A tryptophan on one strand of the target lay against a cluster of hydrophobic side chains from the antibody's third heavy-chain loop. That target was an SH3 domain-containing protein from Micrococcales, possibly just one domain of it, and the binder was an antibody Fv. Every structure and outcome here was computed, and none was measured.

Target sequence: MAIEQVPLREQAHSLGPAQYGTPVHQAAEPLPVSAWIHTRTGHHHVVGVAVAWTSKAARIRYTDDHGREGYAWVWANAVTRR

Starting Fv, numbered sequentially along each chain: VH: QVQLVQSGAEVKKPGSSVKVSCKASGGTLSDHYVSWVRQAPGQGLEWMGWIIPADGYPNYAQKFQGRVIITADESSNTAYMELNSLKSEDTAVYYCAKEEYHFDLSSGSLPQELKVIWGQGTMVTVSS VL: DIVLTQTPLSLPVSLGDQASISCRSSQSLELDGGETQLHWYLQKPGQSPKLLIYKVSNRASGVPDRFSGSGSGTDFTLKISRVEAEDLGVYFCSQRLSPSQVTFGAGTKLELK

The tryptophan was target W53, and its partners were heavy-chain F103, L105 and L110 of CDR-H3. Heavy-chain D31 formed a salt bridge with target K56, CDR-H2 rested on target W75, and the light chain covered target W36 and reached target R81. Each mutant was compared with the reference, the best design up to that point.

With heavy-chain Y101F+L105E+Q112R, the predicted interaction kept about the strength of the reference. E105 traded the leucine's packing around target W53 for a hydrogen bond to target H25, F101 slipped off target A76, and R112 lost the glutamine's hydrogen bonds to the backbone of target A76 and V79. Gains and losses may have cancelled, and the reference stayed.

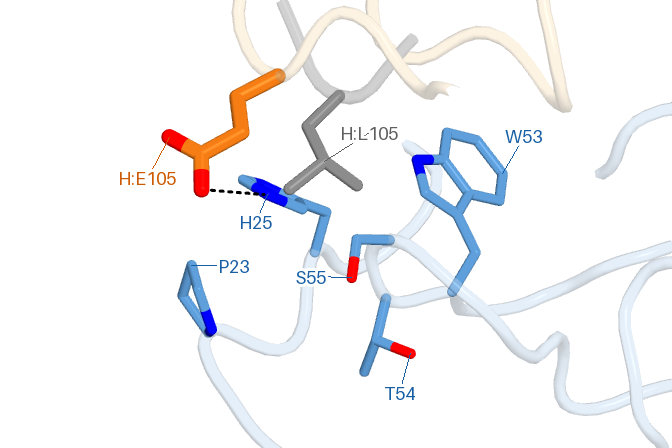
Heavy-chain L105E beside target H25 and W53, with the old side chain gray, the new one orange and target residues blue. In every panel, a dashed line is a polar contact in that particular model; the text goes by what most predictions agree on, which may be fewer bonds.

The predicted outcome of heavy-chain Y33N+Y57H with light-chain E35D was no real change in binding. N33 hydrogen-bonded to target N77 where tyrosine had packed, and H57 only grazed target H13. The shorter D35 still lay on target T80 but lost the backbone hydrogen bond to target R81, while heavy-chain D55 lost its bond to target W75. None was kept.

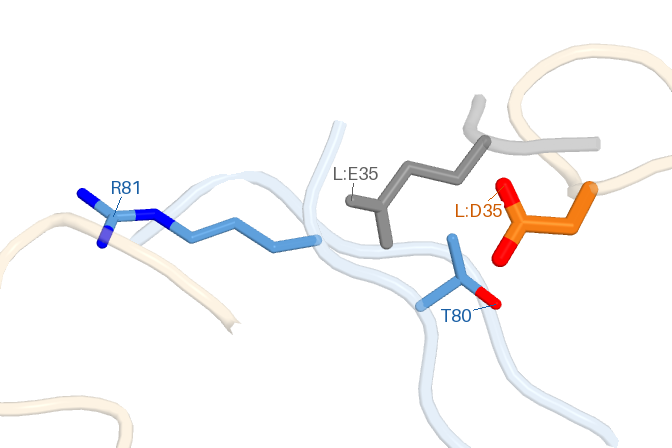
Light-chain E35D with target T80 and R81.

Introducing heavy-chain L105I left the expected affinity about the same. Isoleucine preserved the packing on target P23, W53, T54 and S55 and added target H25. Exchanging similar hydrophobic side chains apparently mattered little here, and leucine stayed.

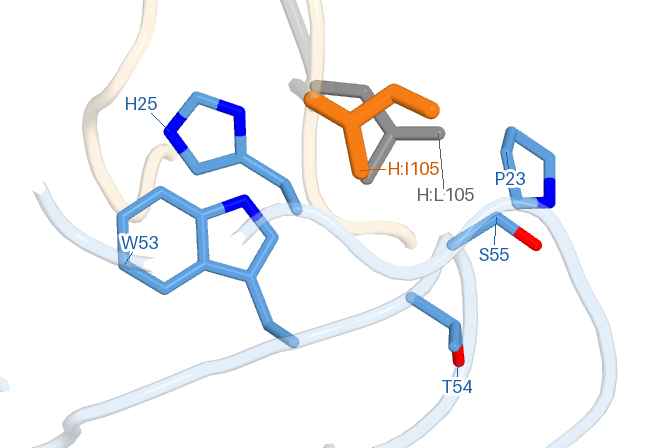
Heavy-chain L105I among target P23, H25, W53, T54 and S55.

The mutant carrying heavy-chain H32S+L105P and light-chain D32G was predicted to outperform the reference, and replaced it. S32 brushed target N77 as histidine had, P105 packed only on target S55, and G32 added faint contacts with target S34 and R82. Heavy-chain D55 lost its hydrogen bond to target W75. These contacts did not explain the gain, and no single substitution could be credited.

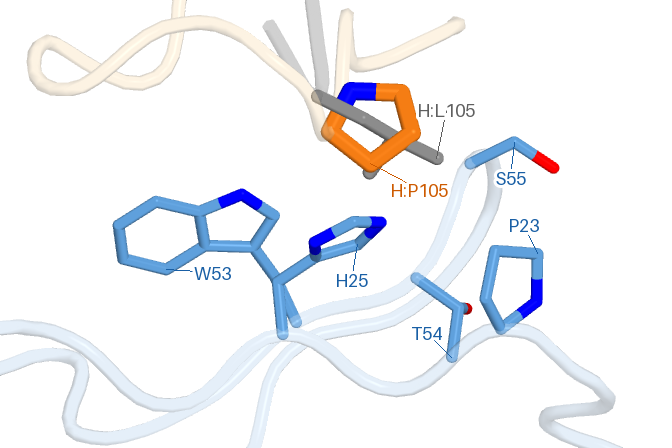
Heavy-chain L105P near target W53, T54 and S55.

With heavy-chain P111D, the modelled interaction gained strength over the reference. Proline had hardly reached target R81, whereas aspartate formed a salt bridge with it. Pairing a carboxylate with the positively charged arginine was the likely benefit, and D111 was carried forward.

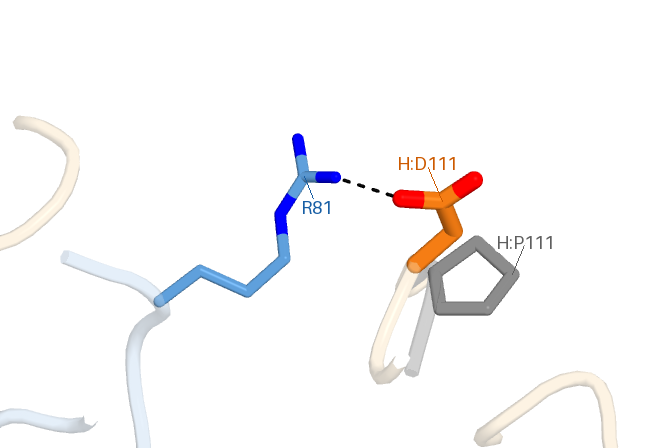
Heavy-chain P111D beside target R81.

The computed outcome of heavy-chain D31Y with light-chain G32T+S98Y was a large loss of binding. Y31 replaced the salt bridge to target K56 with a hydrogen bond, T32 remained at the fringe, and Y98 lay on target W36 as serine had. Light-chain E35 also lost its salt bridge, packing and backbone hydrogen bond with target R81. The broken charge pairs plausibly hurt, though the substitutions could not be judged separately. All were discarded.

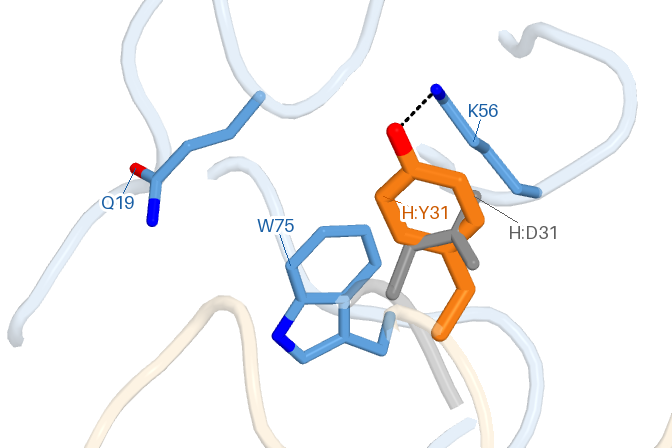
Heavy-chain D31Y with target Q19, K56 and W75.

Introducing heavy-chain Y33K raised the predicted affinity, giving a new reference. Tyrosine had rested against target N77, while lysine found no stable partner; elsewhere, heavy-chain N59 settled against target H43. Removing the bulky ring may have let neighboring loops sit better, since lysine's own contacts offered no explanation.

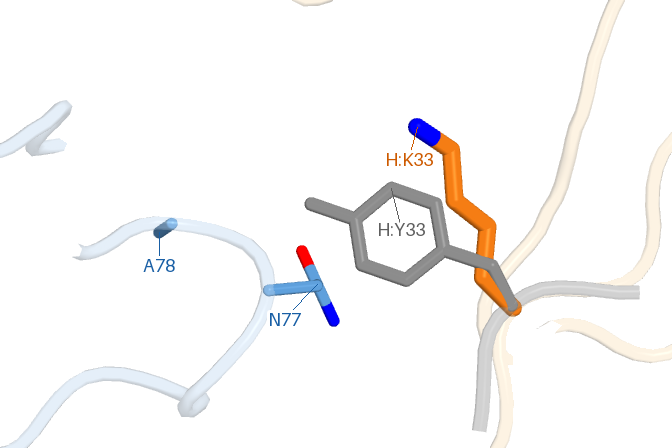
Heavy-chain Y33K near target N77 and A78.

Heavy-chain Y57F performed like the reference in the predictions and was not retained. Phenylalanine kept the ring against target H38 but could not make tyrosine's hydrogen bond to it, which suggested that the hydroxyl contributed little.

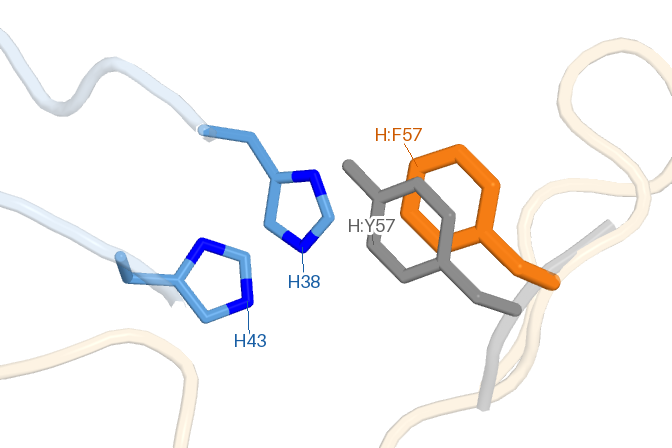
Heavy-chain Y57F beside target H38 and H43.

With heavy-chain Y101H+D111P and light-chain L31Y, the predicted interaction lost a great deal of strength, so the reference stood. H101 still lay against target A76 and N77, and Y31 against target W36 and H45. Restoring proline at 111, however, removed the salt bridge to target R81. Given the earlier gain from aspartate alone, that reversal probably contributed, although the other substitutions may have added to the damage.

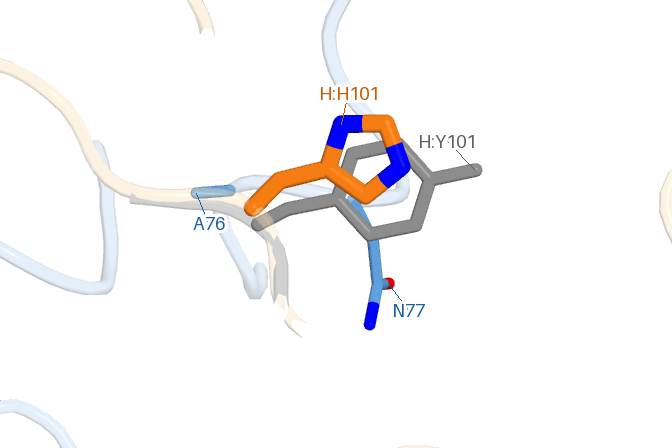
Heavy-chain Y101H with target A76 and N77.

The predicted outcome of heavy-chain K33Q was a gain in binding, and this mutant became the reference. Where lysine had lacked a partner, glutamine hydrogen-bonded to target N77, and heavy-chain A54 and D55 closed against target W75. A neutral amide, able to donate and accept hydrogen bonds, seemed well suited to the target's asparagine. N33 had made such a bond without a net gain, but it was shorter and came with other substitutions.

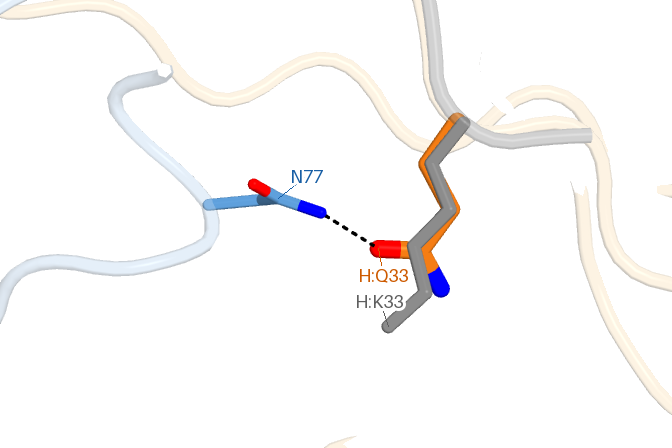
Heavy-chain K33Q beside target N77.

Introducing heavy-chain P105A kept the expected affinity roughly level, and proline stayed. Proline had skimmed target H25 and W53, whereas alanine packed against H25. As with isoleucine earlier, the result suggested a tolerant position, with no particular need for proline's rigid ring.

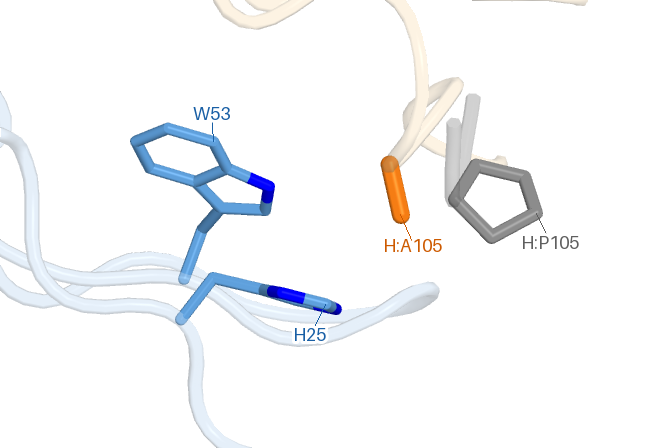
Heavy-chain P105A near target H25 and W53.

Light-chain G34N was predicted to underperform the reference and was dropped. Glycine had sat lightly against target S34, T80, R81 and R82, and asparagine packed against R82. Firmer contact thus brought no benefit, perhaps because this stretch of CDR-L1 needed glycine's small size or backbone freedom.

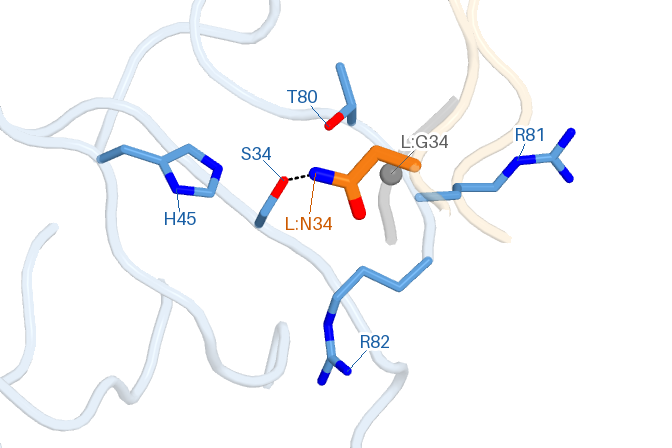
Light-chain G34N among target S34, H45, T80, R81 and R82.

With light-chain G34H, the modelled interaction lost strength against the reference. Histidine also leaned on target R82, while light-chain Q37 came away from target T80. Similar losses from an amide and a ring supported the idea that any side chain was awkward here, and glycine remained.

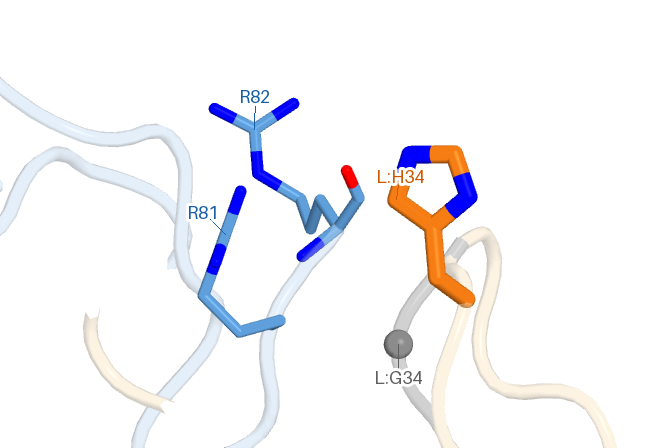
Light-chain G34H near target R81 and R82, with the old binder laid onto the new pose.

The computed outcome of heavy-chain Q112P was a loss of binding, so glutamine was kept. Its hydrogen bonds to the backbone of target A76 and V79 gave way to simple packing on V79, as proline has no donor. R112 had shed the same bonds without a net loss in a combined mutant, so either its companions compensated or proline also strained the loop.

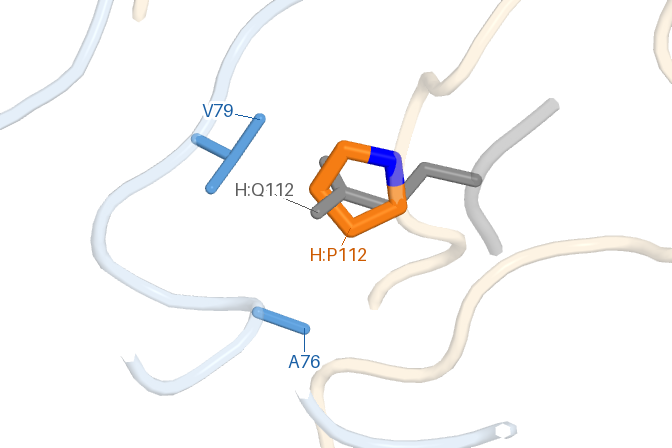
Heavy-chain Q112P with target A76 and V79.

Introducing light-chain E35W lowered the predicted affinity, and the reference held. Tryptophan spread across target W36, A78, V79 and T80 but gave up glutamate's packing and backbone hydrogen bond with target R81. Since the mutant containing D35 had lost that bond with little net effect, the added bulk or the missing negative charge near the arginine may have mattered more.

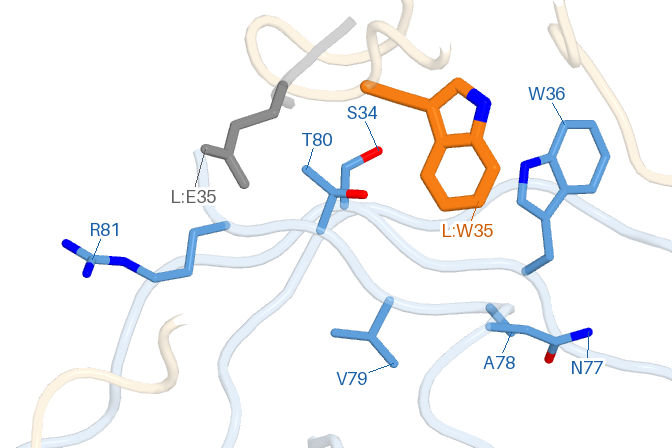
Light-chain E35W among target W36, A78, V79, T80 and R81.

Light-chain G33H underperformed the reference in the predictions and was set aside. Glycine had grazed target R81 and R82, histidine grazed only R82, and heavy-chain A54 lost its packing on target W75. These small changes explained little, though the loop may again have depended on glycine's flexibility.

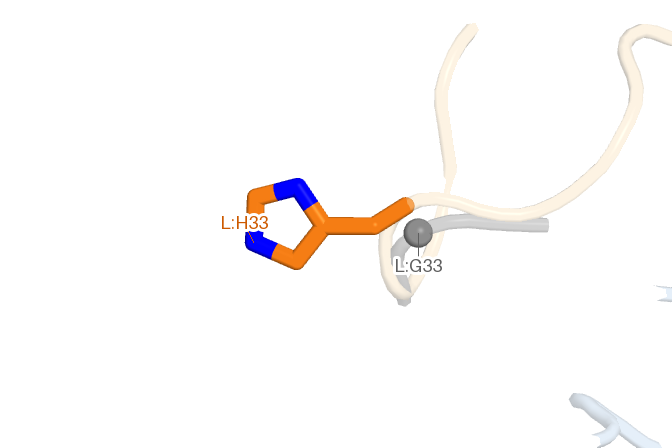
Light-chain G33H, with no target residue close enough to be drawn.

The best design overall was the reference established by heavy-chain K33Q. Relative to the start it carried heavy-chain H32S+Y33Q+L105P+P111D and light-chain D32G. It was predicted to bind far better than the starting Fv, and its interface was modelled with confidence.

Final Fv: VH: QVQLVQSGAEVKKPGSSVKVSCKASGGTLSDSQVSWVRQAPGQGLEWMGWIIPADGYPNYAQKFQGRVIITADESSNTAYMELNSLKSEDTAVYYCAKEEYHFDPSSGSLDQELKVIWGQGTMVTVSS VL: DIVLTQTPLSLPVSLGDQASISCRSSQSLELGGGETQLHWYLQKPGQSPKLLIYKVSNRASGVPDRFSGSGSGTDFTLKISRVEAEDLGVYFCSQRLSPSQVTFGAGTKLELK

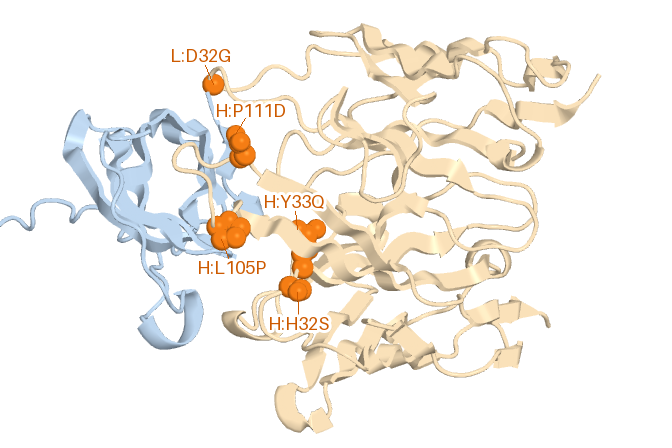
The whole final complex, with the target pale blue, the binder pale orange and side chains that differ from the start as orange spheres.

Against this target, the predictions favored a hydrophobic core with well-matched polar partners around it. Heavy-chain F103 and L110 covered target W53, CDR-H2 covered target W75, and light-chain L31, S98 and P99 covered target W36, although no single substitution tested those side chains. The clearest preferences were for aspartate at heavy-chain 111, facing target R81, and for glutamine at heavy-chain 33 and 112, bonding respectively to target N77 and to the backbone of target A76 and V79. An acidic side chain also seemed worth keeping at light-chain 35 and, less certainly, at heavy-chain 31 opposite target K56.

Heavy-chain 105 tolerated several side chains, and heavy-chain 57 could do without its hydroxyl. The predictions argued against replacing the glycines at light-chain 33 and 34, placing proline at heavy-chain 111 or 112, or exchanging an acid near the target's basic residues for a bulky aromatic ring.